# Reshaping an antibody against an Aspergillus CSD protein

The surface covered by this antibody is mostly loop, bordered by strands and a short stretch of helix. It offers a patch of phenylalanine and proline rings, a polar ridge beside a tyrosine, and a long run of acidic residues. It belongs to a CSD domain-containing protein from Aspergillus, and the binder was an antibody Fv.

Target sequence: MPQGVVVFFDPQGYGVISQDSSEQKFPFYGTDIVVGEDEEPSFPHPTTKVQFEVEEQDGQKLAVKIKFIN

Starting design: VH: EVKLEESGGGLVQPGGSMKLSCVASRFTFSKHYMNWVRQSPEKGLEWVAQIRDKSKNYATHYAESVKGRFTISRDDSKSSVYLQMNNLRAEDTGIYYCTGGFFPNWGQGTLVTVSA VL: DIVMTQAAPSVPVTPGESVSISCRSSKSLLRNDGYSDLYWFLQRPGQSPQLLIYRASLRYSGVPDRFSGSGSGTAFTLRISRVEAEDVGVYYCMQNLEKPYTFGAGTKLELK

Structure prediction before any mutation:
């Protein structure tokens, strides 16, 4: 599972993750952070550590299924 | 830049119904939660309802003051969020705004007046 | 419900001066990531609210750096350095820690 850190997240609901091993950047949507229906969504801040998957959507590689880690 | 445009407000009698619309452009609407917030001189800014995206099964949440009377819905193919308001009361009078899940951009608002 | 209190209904200021606007919550807004779920908005006359500060201290994109937020838990401050005429309006705080999301009553910034 790729791991990285959040570079930024905008209240518009999008951000960028930098993968730890490659420093490759992946855009992501806040709705791709794993939370329950009744759980308030976590707002990732710069340096938040994450585990994620990569999917290609419309010719763009995105980070998805994002989970916060320590 | 994201643009939100509310419509559908107007004058309505107590007990009446009205449906508000909000059309979004310049972003991937289907990847965002949406909120309705209203503003009145007496109560100020008041959050009304939220609808989540498809990955959260379009889950909905309501302020207690509107629960059972208002229904939030969305149509991702039209980049639109709606608020069906039934059994309207004088205290529902106000300017209704739509905004994103983290309140980044707000539309211009649409005025709802509930008066005899 | 979490009550958001802005004790000052208005604050007069001379252009070029700095001001602070206070907001208190009836419950801690601190999350376990060390951030507080407190937002600041400006509503200029005749306009809809616009986001200034999120998570108590983070400046939204495009907001001038003369705006800064501080505080944690239950007490928060918005500071405006070198106030300009375009800063006139009503400033609202809001919490989104838990539903229903709730707003303060607003603090009007007036030029003198």
């Amino acid at each position: 599972m790729p791991q990285g850190v959040v570079v930024f997240f905008d209240p518009q609901g999008y951000g960028v993750i930098s993968q730890d091993s490659s420093e490759q950047k992946f855009p992501f949507y806040g709705t791709d952070i794993v939370v329950g229906e009744d759980e308030e969504p976590s707002f990732p801040h710069p340096t938040t550590k994450v585990q994620f998957e990569v999917e290609e959507q419309d010719g763009q590689k995105l980070a998805v299924k994002i989970k916060f880690i320590n | 830049e994201v643009k939100l445009e509310e419509s559908g407000g107007g004058l309505v009698q107590p007990g009446g119904s009205m449906k508000l619309s909000c059309v979004a452009s310049r972003f991937t609407f289907s990847k965002h939660y949406m909120n309705w917030v209203r503003q009145s001189p007496e109560k100020g800014l008041e959050w009304v309802a939220q609808i989540r995206d498809k990955s959260k099964n379009y889950a909905t949440h309501y302020a207690e003051s509107v629960k059972g009377r208002f229904t939030i819905s969305r149509d991702d193919s039209k980049s639109s969020v709606y608020l069906q308001m039934n059994n309207l009361r004088a205290e529902d009078t106000g300017i209704y705004y739509c905004t994103g899940g983290f309140f980044p951009n707000w539309g211009q608002g649409t005025l709802v007046t509930v008066s005899a | 419900d979490i009550v958001m209190t802005q004790a000052a209904p208005s604050v007069p200021v001379t252009p070029g001066e700095s001001v602070s606007i206070s907001c208190r919550s009836s419950k801690s807004l601190l999350r376990n990531d060390g951030y507080s779920d407190l937002y600041w908005f400006l509503q200029r006359p005749g306009q809809s609210p616009q986001l200034l500060i999120y998570r108590a201290s983070l400046r939204y994109s495009g907001v001038p750096d003369r705006f800064s937020g501080s505080g944690s838990g239950t007490a928060f401050t918005l500071r405006i350095s070198r106030v300009e005429a375009e800063d006139v309006g009503v400033y609202y705080c809001m919490q989104n820690l838990e539903k229903p999301y709730t707003f303060g009553a607003g603090t009007k910034l007036e030029l003198k």

All structures and outcomes here are predictions from a model, unverified by experiment. Binder residues are marked VH or VL, unmarked residues belong to the target, and numbering is sequential along each chain. Each variant was compared with the working design, the best one up to that point.

## VH Tyr33Met

VH Tyr33Met was computed to be neutral. The tyrosine had rested against Thr31 and Pro41, whereas methionine kept only Pro41, which VH Arg52 now touched too. A flexible nonpolar chain apparently served about as well as the ring. The starting design remained the working design.

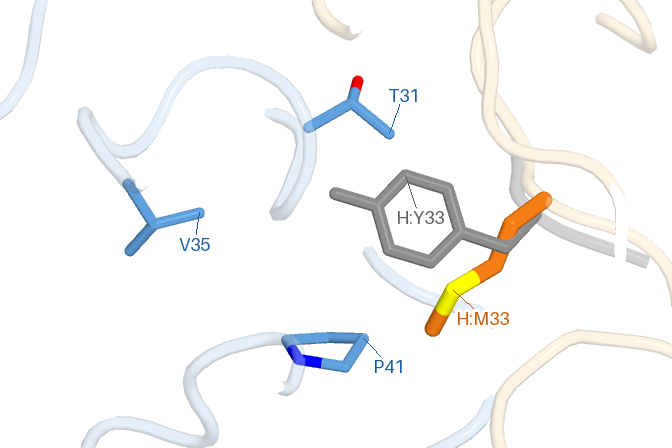
VH Tyr33Met beside Thr31, Val35 and Pro41, with the old side chain gray, the new one orange and target residues blue. Here and below, any dashes link polar atoms that lie close in one sampled model; the description keeps to bonds found in a majority of the models.

## VH Asn105Asp

The model found no real difference with VH Asn105Asp, and it was not kept. Both side chains hydrogen-bonded to Gln12, whose amide can donate to either a neutral or a charged oxygen.

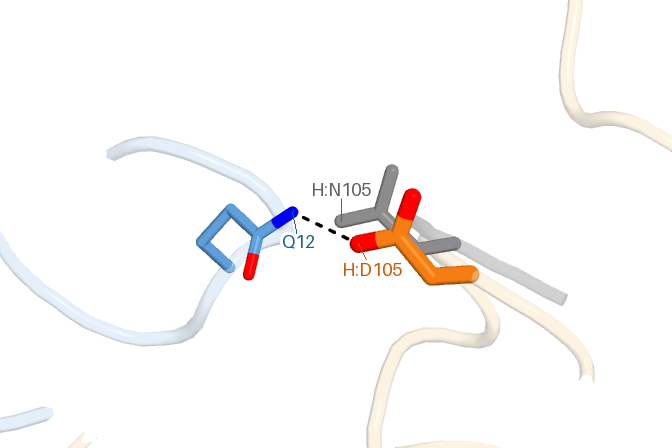
VH Asn105Asp next to Gln12.

## VH Asp53Glu, VL Arg55Met and VL Leu97Val

Together, VH Asp53Glu, VL Arg55Met and VL Leu97Val were computed to be neutral and were set aside. VH Glu53 still touched Thr31, and VL Val97 barely reached Glu40, like the leucine before it. VL Met55 lay against Phe43 but could not make arginine's hydrogen bond to its backbone. VL Arg31 took up such a bond, perhaps compensating.

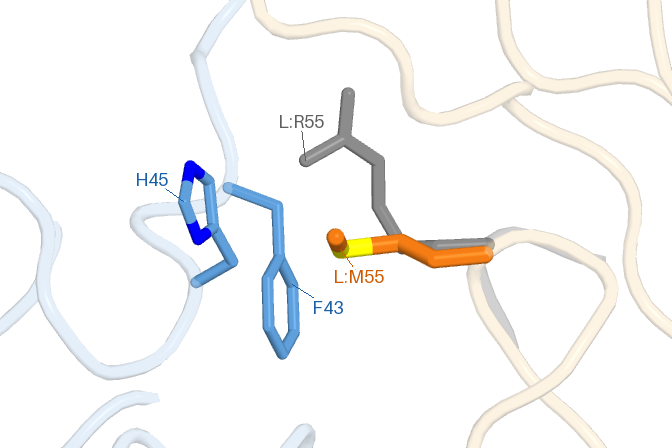
VL Arg55Met with Phe43 and His45.

## VH Lys31Met

VH Lys31Met was computed to be unfavorable and was dropped. Methionine preserved lysine's packing on Tyr29 and its backbone hydrogen bond to Thr31, but lost the salt bridge to Asp32. VH Thr28 also lost its bond to Tyr29. Since the two side chains are similarly slender, the missing charge is a likely cause.

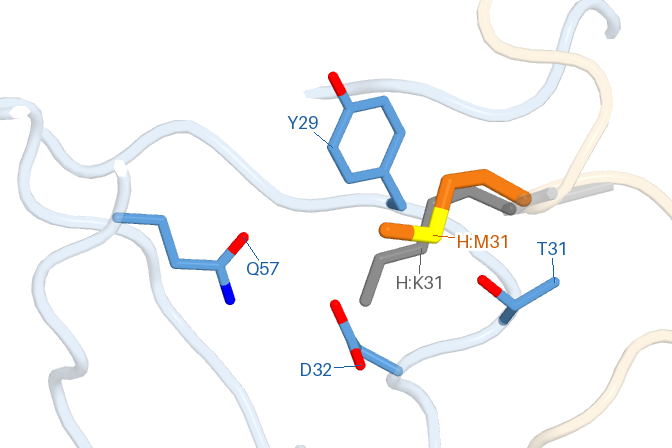
VH Lys31Met among Tyr29, Thr31, Asp32 and Gln57.

## VL Tyr101Gly

The prediction for VL Tyr101Gly was unfavorable, so tyrosine stayed. Its ring had lain against Glu40 while it hydrogen-bonded to the same residue. Glycine made no steady contact, suggesting that this hold on the acidic loop mattered.

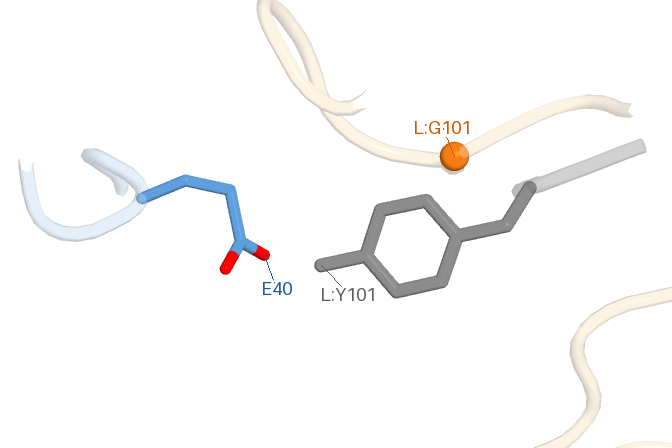
VL Tyr101Gly near Glu40.

## VH Pro104Leu, VL Lys99Tyr and VL Tyr101Gln

Combining VH Pro104Leu, VL Lys99Tyr and VL Tyr101Gln was computed to be strongly unfavorable, and the variant was discarded. The model could not place the antibody reliably, leaving the new contacts unknown. VH Pro104 had sat against Pro11 and Gln12, while VL Lys99 and VL Tyr101 had held Glu40 by a salt bridge and a hydrogen bond. Disturbing both areas at once may have been too much.

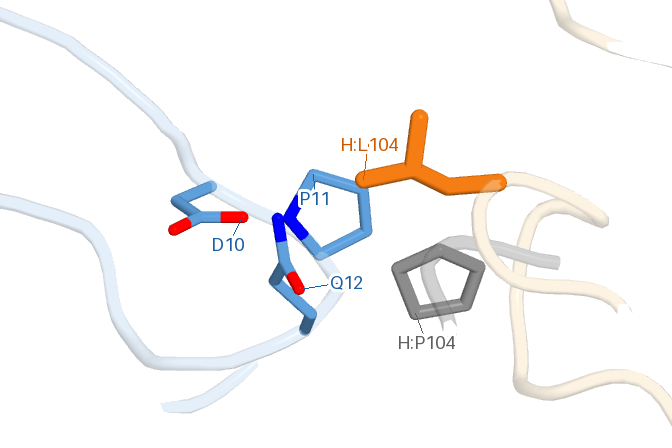
VH Pro104Leu with Asp10, Pro11 and Gln12.

## VH Lys31His, VH Asp53Lys and VL Tyr60Leu

VH Lys31His, VH Asp53Lys and VL Tyr60Leu came out even in the model and were not retained. VH His31 lacked the salt bridge to Asp32, but VH Lys53 formed one and hydrogen-bonded to Thr31. This hints that the positive charge can come from another position. VL Leu60 kept tyrosine's contact with Pro11 and exchanged a hydrogen bond to Gln12 for packing.

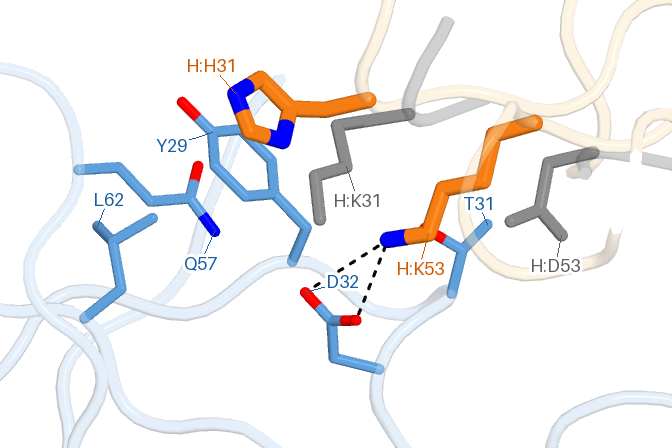
VH Lys31His and VH Asp53Lys around Tyr29, Thr31, Asp32, Gln57 and Leu62.

## VH Ser55Asp

VH Ser55Asp made little computed difference, and serine stayed. Aspartate gave up serine's hydrogen bond to the Thr31 backbone and put a negative charge near Asp32. Both changes look costly, so the contacts do not explain the tolerance.

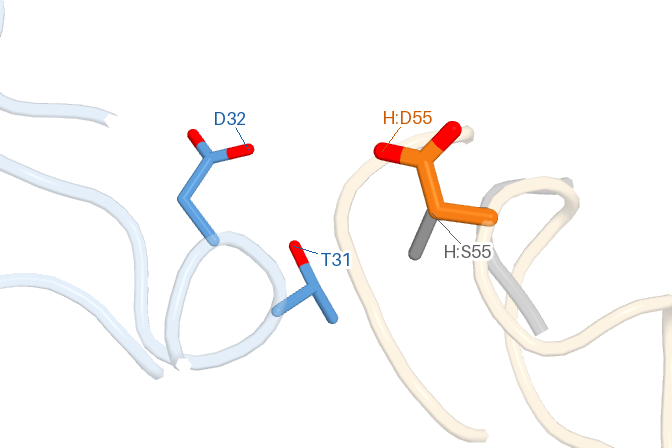
VH Ser55Asp beside Thr31 and Asp32.

## VL Tyr35Asn

Another neutral prediction came from VL Tyr35Asn, which was not adopted. Asparagine still touched His45, as tyrosine had, and added a hydrogen bond to it. The polar contact may have offset the loss of ring surface.

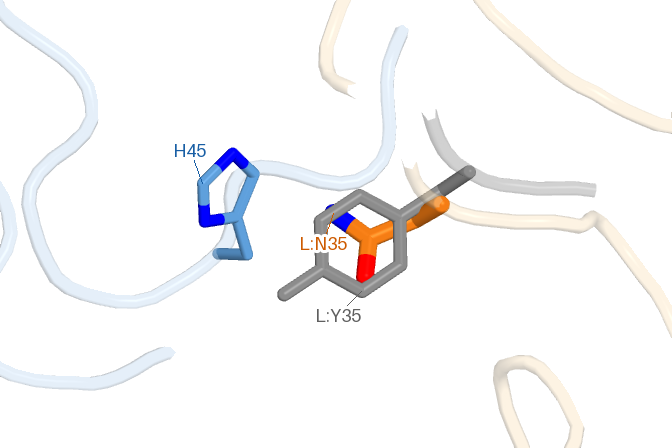
VL Tyr35Asn next to His45.

## VL Tyr54Leu

VL Tyr54Leu was computed to be favorable and entered the working design. At this framework position, leucine met Pro11 and Phe43 just as tyrosine had. Elsewhere, VL Arg31 gained hydrogen bonds to Ser42 and the Glu40 backbone, while VL Arg55 lost its bond to the Phe43 backbone. The smaller side chain may have let the light chain settle differently while still covering the nonpolar patch.

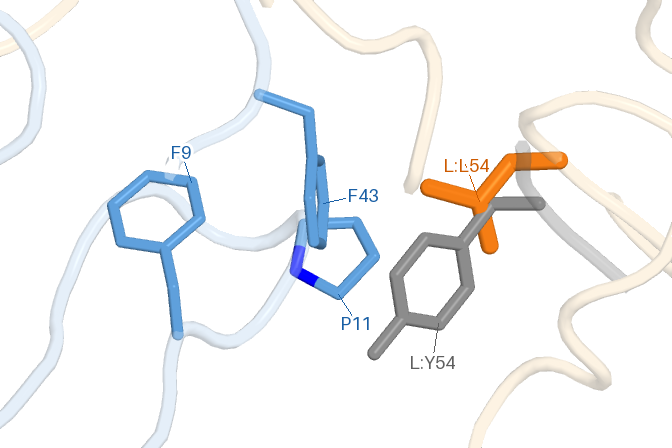
VL Tyr54Leu with Phe9, Pro11 and Phe43.

## VH Lys56Asn

The model favored VH Lys56Asn, which was carried forward. Lysine had touched Val35 and bonded to the backbones of Thr31 and Ile33, and asparagine kept only the Thr31 bond. Meanwhile VH Lys31 gained a hydrogen bond to Gln57, and VH Arg52 came against Glu37. The local contacts do not explain the gain, which may lie in these neighboring adjustments.

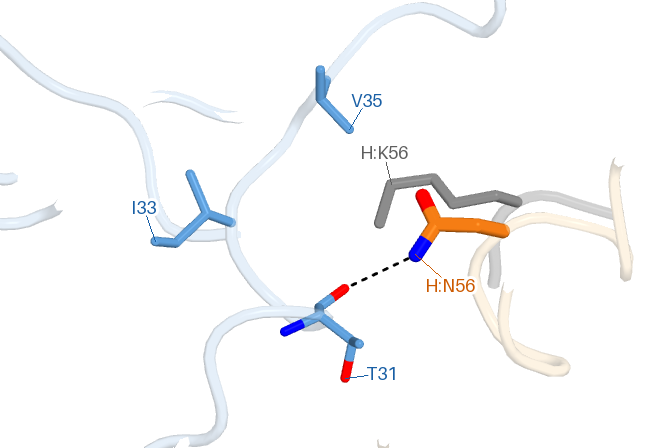
VH Lys56Asn near Thr31, Ile33 and Val35.

## VH Lys31Trp

VH Lys31Trp was computed to be strongly unfavorable and was rejected. Lysine had engaged Tyr29, Thr31 and Gln57, but tryptophan only grazed Gly30 and Thr31. VH Tyr33 and VH Asn56 also lost hold of Thr31. The bulky ring probably could not fit where the slender, charged chain had lain.

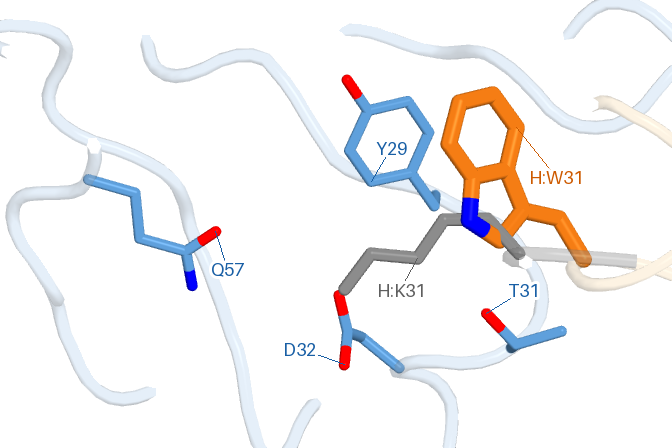
VH Lys31Trp among Tyr29, Thr31, Asp32 and Gln57.

## VL Leu54Tyr, VL Asn96Asp and VL Leu97Ile

The combination of VL Leu54Tyr, VL Asn96Asp and VL Leu97Ile was computed to be neutral, leaving the working design unchanged. The restored tyrosine covered Pro11 and Phe43, although VL Leu58 slipped off Phe43. The other two positions hardly reached Glu40 before or after. Leucine's earlier advantage may therefore depend on context, or the accompanying substitutions may have masked its loss.

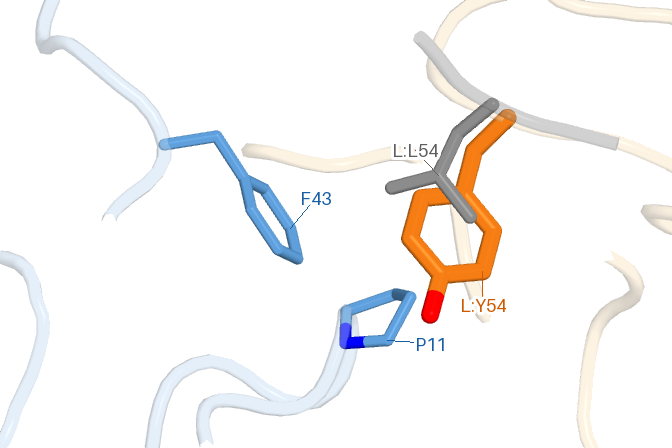
VL Leu54Tyr beside Pro11 and Phe43.

## VH Ala59Asn and VH Phe102Tyr

Paired, VH Ala59Asn and VH Phe102Tyr were computed to be favorable, and both joined the working design. VH Asn59 touched Glu37, as alanine had. VH Tyr102 kept phenylalanine's contacts with Phe9, Pro11 and Phe43 and extended to Gly13. A slightly longer aromatic plausibly fills this patch better, though neither substitution was tried alone.

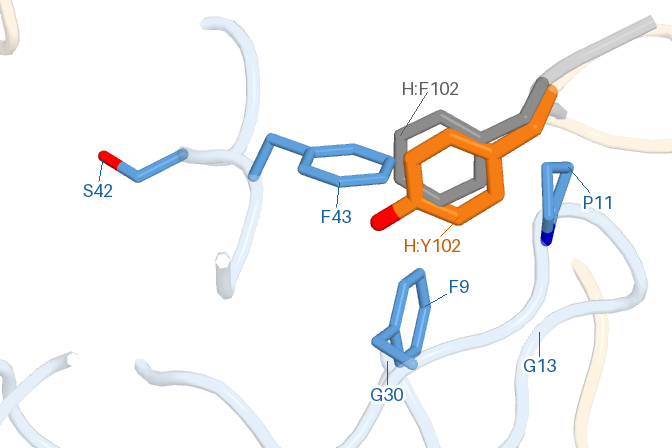
VH Phe102Tyr with Phe9, Pro11, Gly13, Gly30, Ser42 and Phe43.

## VH Arg52Lys, VH Tyr102Leu and VL Arg55Ser

VH Arg52Lys, VH Tyr102Leu and VL Arg55Ser together gave a strongly unfavorable prediction and were dropped. VH Arg52 had hydrogen-bonded to the backbones of Gly36, Glu37 and Glu39. Lysine, equally charged but without the broad guanidinium group, held nothing steadily. VH Leu102 no longer reached Gly13, and VL Ser55 kept a bond to His45 but left Phe43. Any of these losses could have contributed.

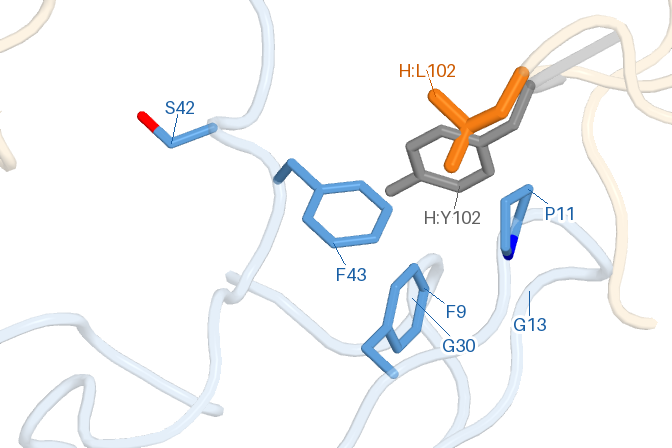
VH Tyr102Leu with Phe9, Pro11, Gly13, Gly30, Ser42 and Phe43.

## VH Lys31Asp

With VH Lys31Asp, the computed effect was strongly unfavorable, and lysine stayed. It had been packing on Tyr29, bonding to Thr31 and Gln57, and pairing with Asp32. Aspartate merely brushed Gln12, Tyr29 and Thr31, and two neighbors lost their Thr31 contacts. It was probably both too short and of the opposite charge to what Asp32 attracts.

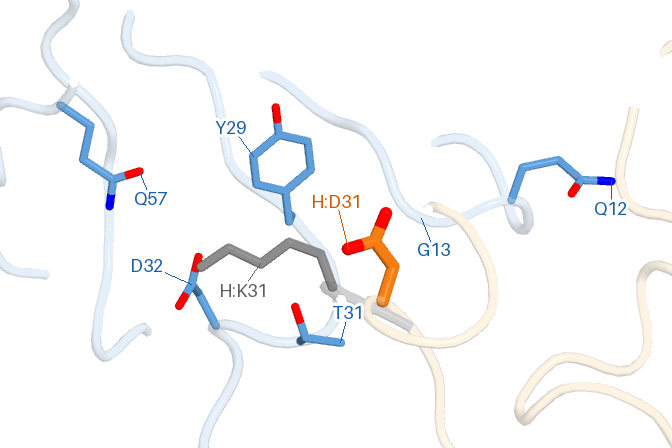
VH Lys31Asp among Gln12, Gly13, Tyr29, Thr31, Asp32 and Gln57.

## VL Arg55Tyr

VL Arg55Tyr was computed to be unfavorable and was not kept. Tyrosine lay against Phe43 and His45 but lacked arginine's hydrogen bond to His45. VL Leu58 also lost His45, and the VH Lys31 salt bridge to Asp32 disappeared. Because methionine was tolerated here in an earlier combination, the rigid ring may have mattered more than the lost charge.

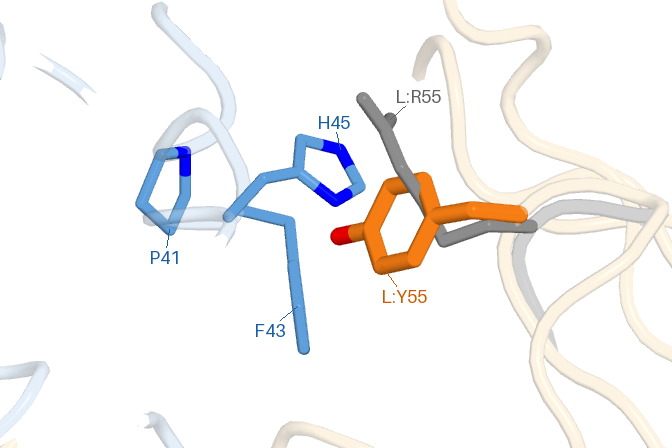
VL Arg55Tyr near Pro41, Phe43 and His45.

## VH Pro104Ala, VL Tyr60Pro and VL Leu97Gly

As a group, VH Pro104Ala, VL Tyr60Pro and VL Leu97Gly were computed to be favorable, and all were kept. VH Ala104 and VL Pro60 both stayed against Pro11 while giving up contact with Gln12. VL Gly97 remained marginal to Glu40, and VL Ser61 lost a hydrogen bond to Asp10. Smaller side chains may have eased the fit around Pro11, but the contacts show no clear cause.

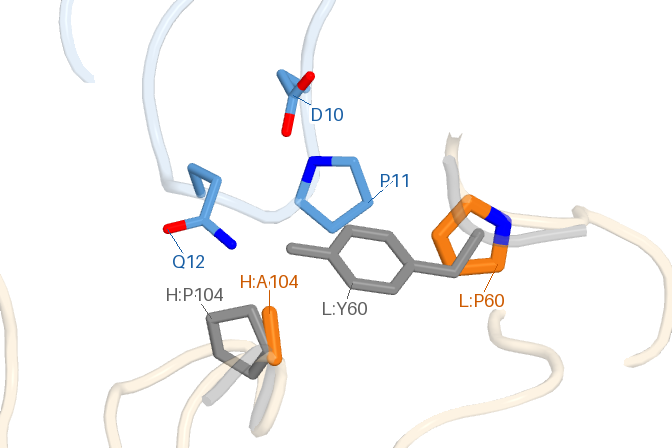
VH Pro104Ala and VL Tyr60Pro around Asp10, Pro11 and Gln12.

## The resulting design

That variant was the best overall, computed to be far more favorable than the start and with a confidently predicted interface. It carried Lys56Asn, Ala59Asn, Phe102Tyr and Pro104Ala in VH, and Tyr54Leu, Tyr60Pro and Leu97Gly in VL.

Final design: VH: EVKLEESGGGLVQPGGSMKLSCVASRFTFSKHYMNWVRQSPEKGLEWVAQIRDKSNNYNTHYAESVKGRFTISRDDSKSSVYLQMNNLRAEDTGIYYCTGGYFANWGQGTLVTVSA VL: DIVMTQAAPSVPVTPGESVSISCRSSKSLLRNDGYSDLYWFLQRPGQSPQLLILRASLRPSGVPDRFSGSGSGTAFTLRISRVEAEDVGVYYCMQNGEKPYTFGAGTKLELK

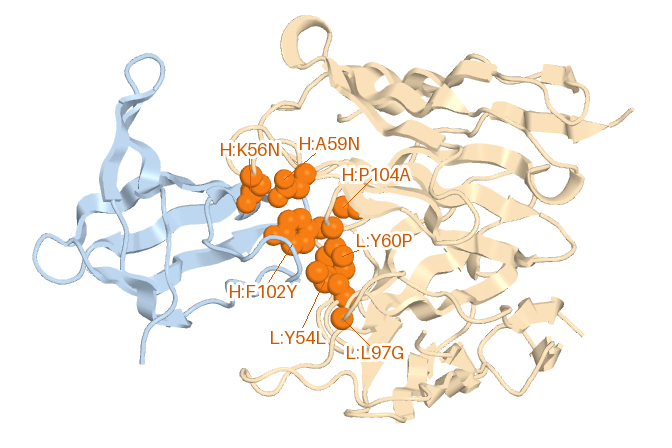
The whole final complex, with the target pale blue, the binder pale orange and side chains that differ from the start as orange spheres.

## What this target wants from a binder

On the patch formed by Phe9, Pro11 and Phe43, the predictions favor an aromatic at VH 102 with compact nonpolar neighbors at VL 54, VL 60 and VH 104. Tyrosine at VH 102, proline at VL 60 and alanine at VH 104 were supported only in combinations.

Near Tyr29, Thr31 and Asp32, they favor a slender positive side chain, supplied by VH Lys31, and a short polar asparagine at VH 56. Along the acidic loop, they favor keeping VL Tyr101 on Glu40. VL Lys99 paired with that residue too, and VH Arg52 held the loop's backbone, although neither was changed alone. Beside Phe43 and His45, flexible arginine suited VL 55.

The predictions argue against bulk or negative charge at VH 31, removing its positive charge without a replacement nearby, stripping the side chain from VL 101, and placing tyrosine at VL 55.